Designing a helical minibinder against CopC

A tryptophan on a strand, with arginines and a lysine around it, marks this site on the copper resistance protein CopC from a Gemmatimonadaceae bacterium. All structures and binding changes described here are computer predictions, with no laboratory measurement behind them.

Target sequence: MRRRLLTRLAGVTLLASLPVVTFAAARHLKLIRSEPLANAHLTASPTTVKLWFTQRPELTVTSIKVKSGTGTTAVERALAPLARAAAANSPITAPVGAALAPGHYEVVWRTMARDGHVLNGVIPFDVGAAH

Starting binder, 80 residues: NNQFGEMSLEELMEEFQEAMEELQDLMILYMIIMQDLQSGDGSESQQEQLEEQLEEVEEAMEENLQEMMMIYMMIMMMLQ

Computed backbone of the complex, before any changes:
């Protein structure tokens, strides 16, 4: 009796101690890297915004803006045209257009994953005075 | 249920290929960030951001590999 019970308990304990491989985690869209970097203190206006994602979201569902000011005085500049660089790891790029005057700015971005989930984010940065 | 349970074999193979291409992109990005970090030239704040980027890439690669293993298992089940 005790030997059979111990053998069964040892078997169950061994099975319970095996690592469980879960497939619940799905690939998800996330921003990994940006130019400008978050909280960057630039000495000159950037000419291009670049966003690196974990996946390749469609350009047609993506928007990038540069915002200055806050509240009712906020001014936004939509950046166009969006492109995907041909280089490996394929960032989404957008030209800034007219140079940004010294001040505080935010890159405001929005995109959509293939499953229809909308993502958005804000990347703060500063442009310093030219000397 | 995971989203792959209703897919055809062709759709599963396409998803596997896409996941593979994304993994390749992430591996290249990992190497670029590692090179920047190993140079040691940035500020402490810049070094912290590079380390965070590496953690995010590692997490994304792990998620990608887990999903690829699941897709592979489903393909194998459909082929028997």
């Amino acid at each position: 009796m005790r030997r059979r019970l111990l053998t069964r308990l040892a078997g169950v304990t061994l099975l319970a101690s095996l690592p469980v491989v879960t497939f619940a985690a799905a690939r998800h869209l996330k921003l990994i890297r940006s130019e400008p970097l978050a909280n960057a203190h630039l000495t000159a206006s950037p000419t291009t915004v670049k966003l690196w994602f974990t996946q390749r979201p469609e350009l047609t569902v993506t928007s990038i803006k540069v915002k200055s000011g806050t509240g009712t005085t906020a001014v936004e500049r939509a950046l166009a045209p969006l492109a995907r660089a041909a280089a490996a790891n394929s960032p989404i790029t957008a030209p800034v257009g007219a140079a940004l005057a010294p001040g505080h700015y935010e890159v405001v971005w929005r995109t959509m994953a293939r499953d229809g989930h909308v993502l958005n984010g804000v990347i703060p940065f500063d442009v310093g005075a030219a000397h | 249920n995971n989203q792959f349970g209703e897919m055809s074999l062709e759709e599963l193979m396409e998803e596997f290929q896409e996941a593979m291409e994304e993994l390749q992109d992430l591996m290249i990005l990992y190497m670029i960030i590692m090179q920047d970090l190993q140079s040691g030239d940035g500020s402490e704040s810049q070094q912290e951001q590079l380390e965070e980027q590496l953690e995010e890439v590692e997490e994304a690669m792990e998620e990608n590999l887990q999903e690829m293993m699941m897709i592979y298992m489903m393909i194998m089940m459909m082929l028997q």

The binder lays two helices across the site. On its first helix, Glu15 and Glu22 form salt bridges with target Arg27, Glu18 with target Arg114, Asp25 with target Arg56, and Asp36 with target Arg33. Binder Leu29 rests against the target's Trp52 and Ile32. The second helix runs from target Ala38 past target Lys30 to target Phe23. Every edit is to the binder, and each design is made from the best design so far.

1. Problem: What do L26I in the first helix and E56T in the second do? Solution: Computed binding holds about level, and the starting design stays. Binder Thr56 gives up the salt bridge to target Lys30 but lies against target Lys30 and Ile32, while binder Ile26 meets target Thr54. The binder shifts and its Glu63 pairs with that lysine, which may offset the loss.

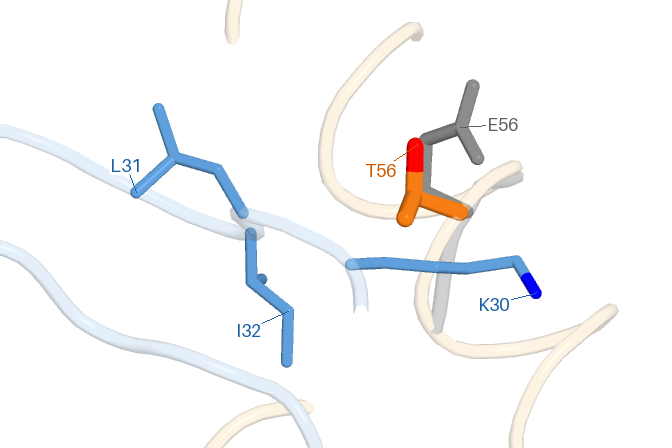
E56T beside target Lys30 and Ile32, with the old side chain gray, the new one orange and target residues blue. Each close-up shows one of several predicted models, with close polar atoms joined by dashes; the text goes by what most predictions agree on, which may be fewer bonds.

2. Problem: How does the binder fare with E63R and M73W, both in the second helix? Solution: Computed binding goes down, so neither is kept. In a shifted pose, binder Arg63 leans on target Ala25 and His28, without the hydrogen bond the glutamate makes to that histidine. Binder position 73 has no lasting contact before or after. A positive charge may be unwelcome on this basic surface.

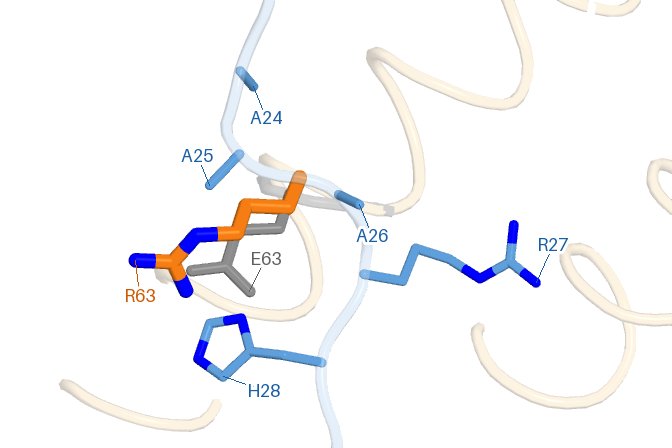
E63R beside the target loop from Ala24 to His28.

3. Problem: What follows from D25E and L29F in the first helix? Solution: Computed binding goes down sharply, and the edits are dropped. Beforehand, binder Asp25 pairs with target Arg56, and binder Leu29 fits against target Ile32, Trp52 and Asn89. Larger side chains may crowd this patch, but the design cannot be placed reliably enough to tell.

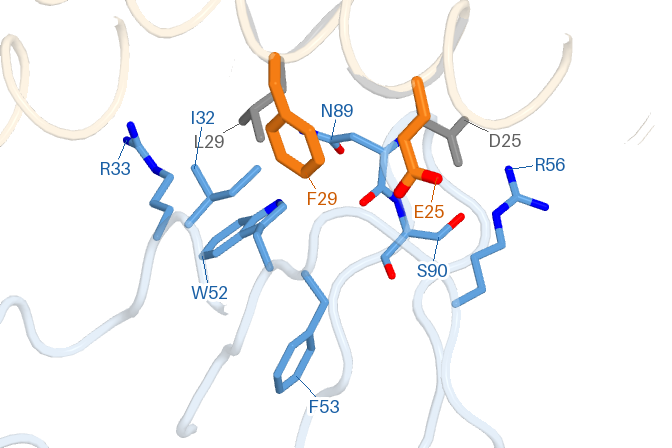
L29F and D25E with target Ile32, Trp52, Arg56 and Asn89.

4. Problem: What about L29I in the first helix with M70S in the second? Solution: The pair sends computed binding down and is set aside. Binder Ile29 reaches the same target residues as the leucine. Binder Ser70 loses the methionine's contact with target Phe23 and only grazes target Val21. Lost hydrophobic packing is a plausible cause, though isoleucine's different branching could also matter.

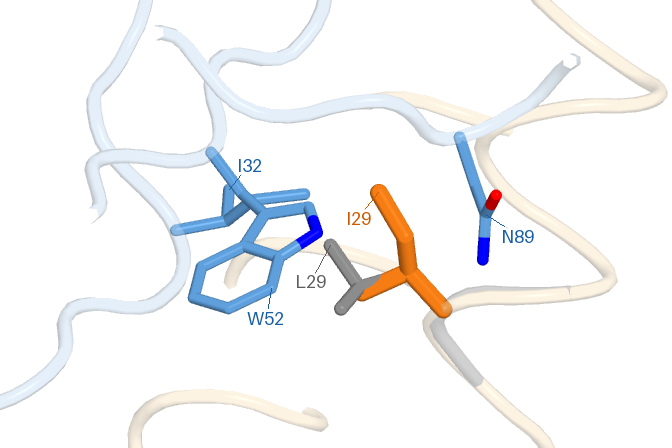
L29I with target Ile32, Trp52 and Asn89.

5. Problem: How does the first helix take E22P and I33P? Solution: Computed binding goes far down, and neither edit stays. No dependable pose emerges. Proline cannot reproduce the salt bridge from binder Glu22 to target Arg27, while binder Ile33 has only a faint contact with target Arg33 to lose. Proline also lacks the backbone hydrogen that a helix needs, so the helix itself may be disrupted.

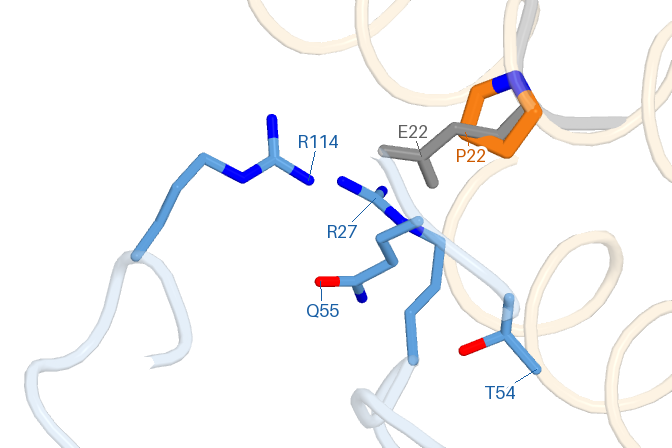
E22P with target Arg27, Gln55 and Arg114.

6. Problem: What happens with L50Q and E67R in the second helix? Solution: Computed binding goes down steeply, and the pair is discarded. Binder Leu50 only brushes target Arg33, whereas binder Glu67 holds target Arg27 by a salt bridge and a hydrogen bond to its backbone. Repulsion between arginines is a reasonable guess, but there is no trustworthy pose to check it against.

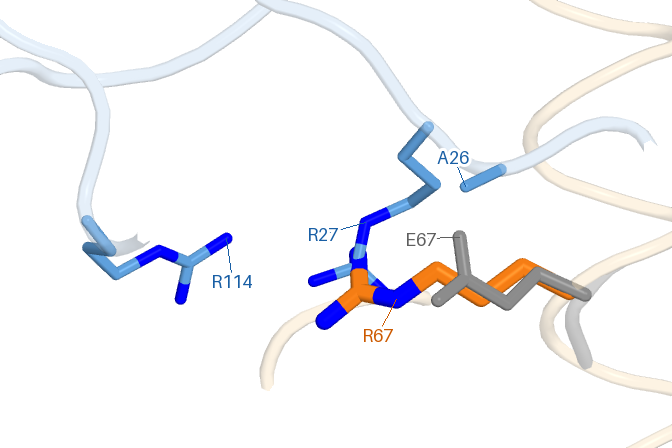
E67R with target Ala26, Arg27 and Arg114.

7. Problem: Do Q49E and E56Q in the second helix move computed binding? Solution: It is essentially unchanged, and the starting design remains. Binder Glu49 loses the hydrogen bond to the backbone of target Ala38, and binder Gln56 loses the salt bridge to target Lys30. Both bonds appear dispensable, although a new one from binder Asp25 to the backbone of target Asn89 may compensate.

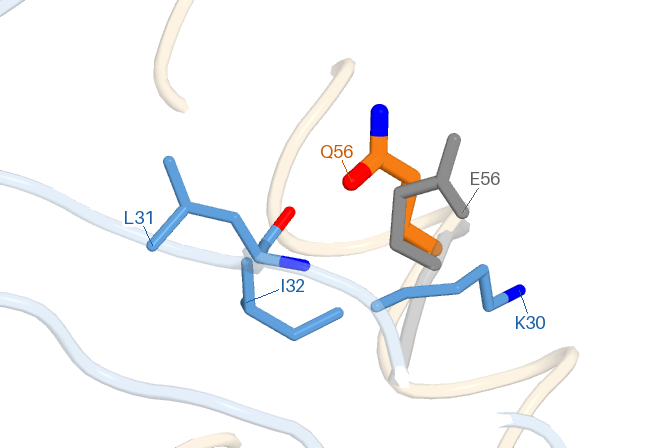
E56Q with target Lys30, Leu31 and Ile32.

8. Problem: What comes of I32E in the first helix and E58A in the second? Solution: Computed binding goes up, making this the best design so far. Binder Ile32 hardly reaches target Asn89, but the glutamate hydrogen-bonds to it, suggesting that a polar group suits this loop. Binder position 58 has no steady contact either way. Elsewhere, binder Glu22 and Glu63 gain bonds to the backbones of target Arg56 and His28 respectively, while binder Glu15 loses its bridge to target Arg27. Both edits carry forward, and their effects cannot be separated.

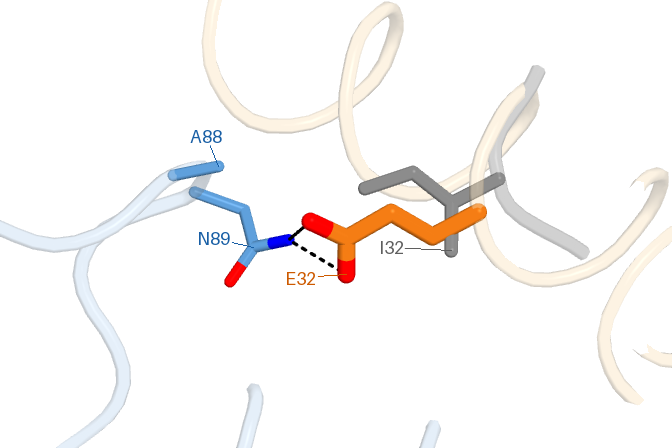
I32E beside target Ala88 and Asn89.

9. Problem: How do E21D and D25S in the first helix compare? Solution: They take computed binding down and are not kept. Binder Glu21 and Asp25 both pair with target Arg56 in the best design so far. Their shorter replacements meet target Ala88 instead, the serine bonding to its backbone. Binder Glu22 also lets go of target Arg56, and new salt bridges elsewhere apparently do not make up for releasing that arginine.

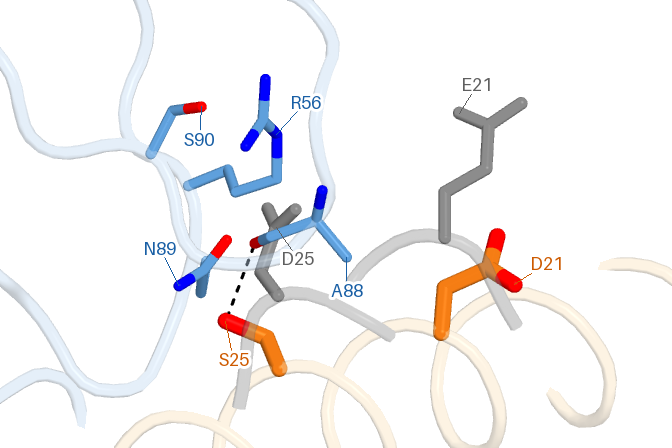
D25S and E21D with target Arg56, Ala88 and Asn89.

10. Problem: What is the effect of E56R and E67F in the second helix? Solution: Computed binding stays about the same, so the best design so far stands. Binder Arg56 trades the salt bridge with target Lys30 for packing and a backbone hydrogen bond at target Ile32. Binder Phe67 still lies against target Arg27, without the charge pairing. The pose moves, and gains and losses seem to cancel.

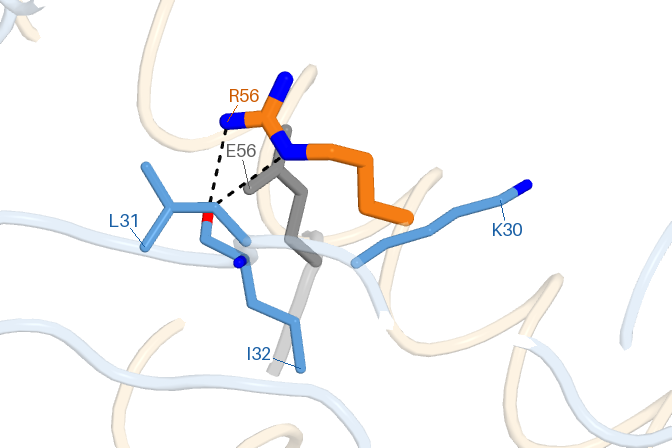
E56R with target Lys30, Leu31 and Ile32.

11. Problem: Where do D25L in the first helix and Q66K in the second lead? Solution: Computed binding goes down, and both are left behind. Binder Leu25 touches target Thr54, Arg56 and Ala88 but cannot form the aspartate's salt bridge. As the binder shifts, its Glu21 and Glu22 also lose target Arg56, and its position 66 moves from target Phe23 to target Ala25. Nonpolar contact seems a poor substitute for acids around that arginine, though the added lysine may contribute.

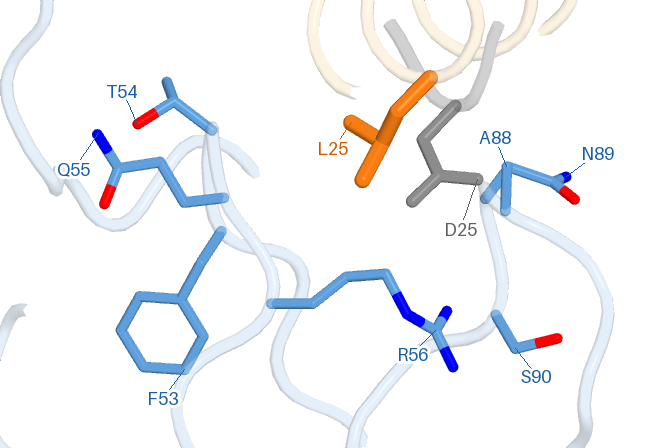
D25L with target Thr54, Arg56, Ala88 and Asn89.

12. Problem: What results from L26Y and L29A in the first helix? Solution: Computed binding goes down by a wide margin, and the edits are dropped. Binder Leu26 normally rests on target Thr54, and binder Leu29 on target Ile32 and Trp52. Alanine may leave a hollow while tyrosine adds awkward bulk nearby, but the new pose is too uncertain to show this.

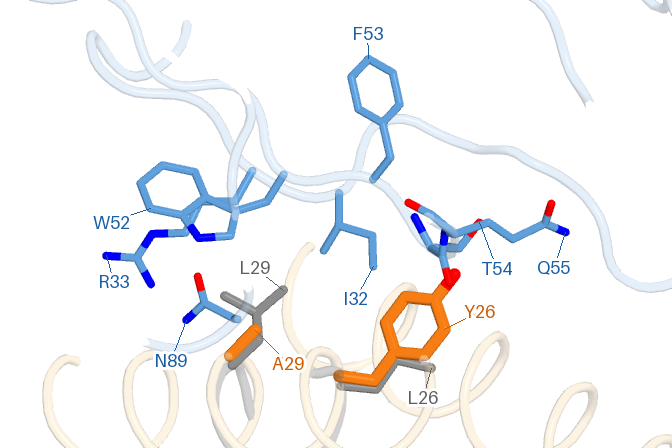
L29A and L26Y with target Ile32, Trp52 and Thr54.

13. Problem: How do I28Y in the first helix and N64D in the second perform? Solution: With these, computed binding goes down, and neither is retained. Binder position 28 keeps target Ala88 and Asn89, and binder position 64 keeps target Arg27, so the local contacts do not explain the result. The pose does shift, taking binder Glu22 away from target Arg56 and Arg114.

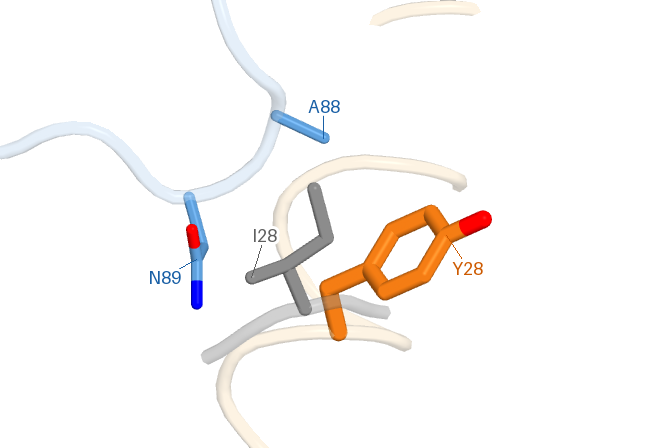
I28Y beside target Ala88 and Asn89.

14. Problem: What do I33K in the first helix and Q46G in the second bring? Solution: Computed binding goes down heavily, leaving the best design so far in place. Binder Ile33 sits against target Arg33, while binder Gln46 has no stable partner. Lysine could repel the arginine and glycine could loosen its helix, but the design finds no reliable placement to confirm either idea.

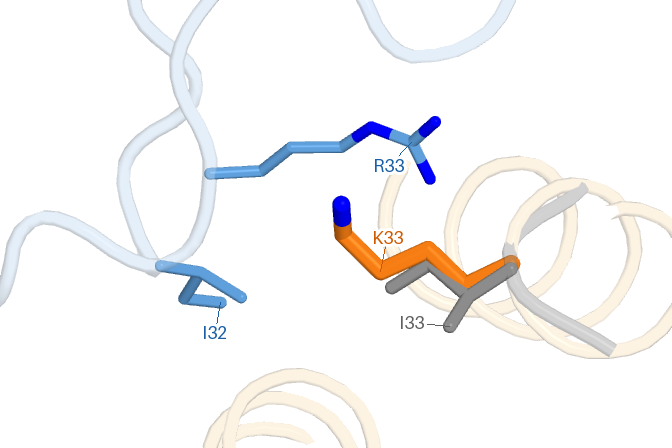
I33K beside target Ile32 and Arg33.

15. Problem: What happens with E22D in the first helix and V57S in the second? Solution: Computed binding goes up, and both edits join the best design so far. Binder Asp22 keeps the bridge to target Arg27 and the contact with target Gln55, but gives up target Arg56 and Arg114. Binder Ser57 touches target Ile32, as the valine does. Binder Leu26 leaves target Thr54, and binder Glu63 loses its bond to the backbone of target His28. These losses offer no clear explanation for the gain.

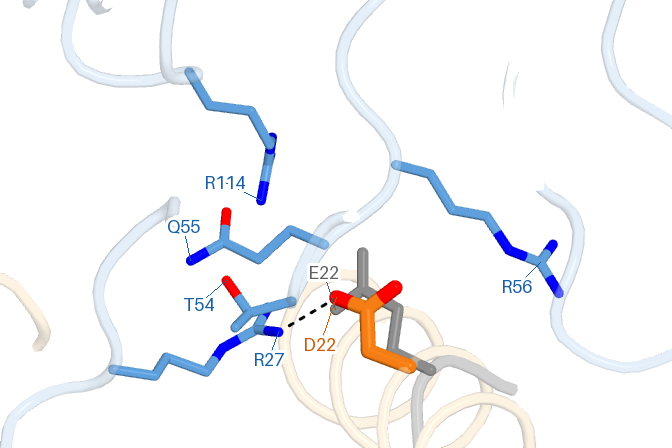
E22D with target Arg27, Gln55, Arg56 and Arg114.

16. Problem: How does the second helix take L50F and E67D? Solution: The pair moves computed binding up and is carried forward. Binder Phe50 packs against target Leu37, where the leucine only skims target Arg33. Binder Asp67 keeps the bridge to target Arg27, nestles against target Ala25 and Ala26, and bonds to the backbones of target Ala26 and Arg27. The binder's N-terminal Asn2 and Phe4 also pair backbone to backbone with target Ala25 and Phe23 respectively, though some second-helix packing is lost. The shorter acid may let this loop draw closer, but either edit could drive the gain.

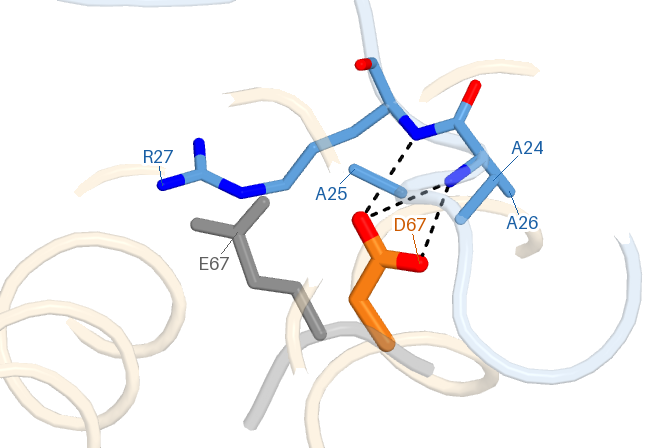
E67D beside the target loop from Ala24 to Arg27.

17. Problem: What follows from I33Q in the first helix and D67Y in the second? Solution: Computed binding goes down, and neither is adopted. Binder Gln33 makes only light contact with target Ile32 and Arg33. Binder Tyr67 still touches target Ala26 and Arg27 but loses the salt bridge and backbone bonds, and the binder's N-terminal pairing disappears. Losing that polar network probably matters, as may the weaker packing at binder position 33.

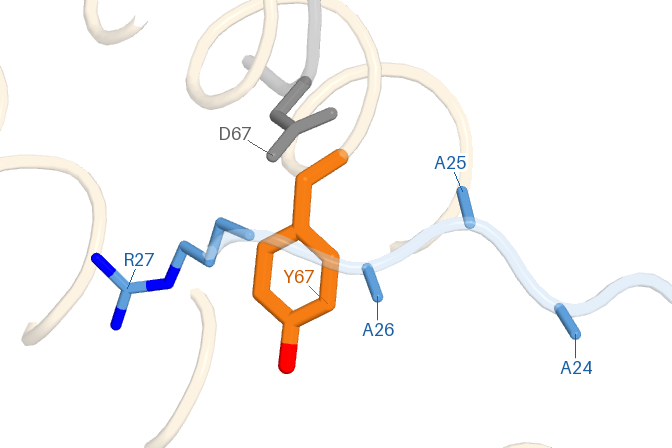
D67Y beside the target loop from Ala24 to Arg27.

The best design overall is design 16, whose computed binding is far above that of the start. It carries E22D, I32E, L50F, V57S, E58A and E67D.

Final sequence: NNQFGEMSLEELMEEFQEAMEDLQDLMILYMEIMQDLQSGDGSESQQEQFEEQLEESAEAMEENLQDMMMIYMMIMMMLQ

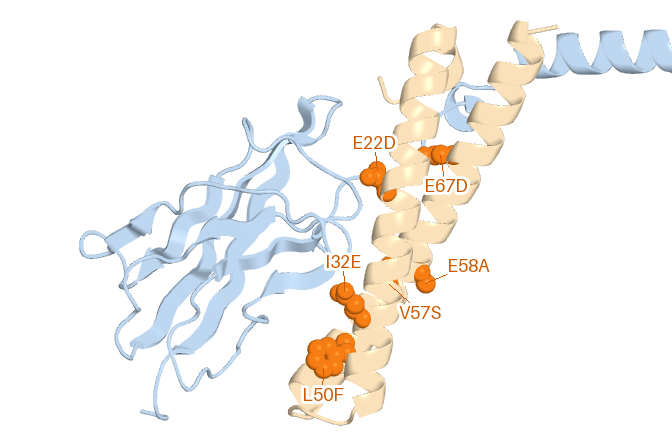
The final complex, with the target pale blue, the binder pale orange and side chains that differ from the start as orange spheres.

The predictions favor a binder that meets the target's arginines with acids. Binder Glu15, Asp22 and Asp67 surround target Arg27, binder Glu21 and Asp25 hold target Arg56, and binder Glu18 and Asp36 pair with target Arg114 and Arg33 respectively. Length appears to matter too, since the best design has aspartate at binder positions 22, 25 and 67, with the last also reaching the target's backbone. Because all edits come in pairs, each single-position preference is an inference.

Among these charges, the predictions favor fitted hydrophobic contacts: binder Leu29 on target Ile32 and Trp52, binder Ile33 along target Arg33, binder Phe50 on target Leu37, and binder Met70 on target Phe23. Glutamate appears to suit binder position 32, while binder position 56 tolerates threonine, glutamine or arginine. On the binder, the predictions argue against replacing Asp25 or Leu29, placing positive charges at positions 33, 63 or 67, and putting proline or glycine into the helices.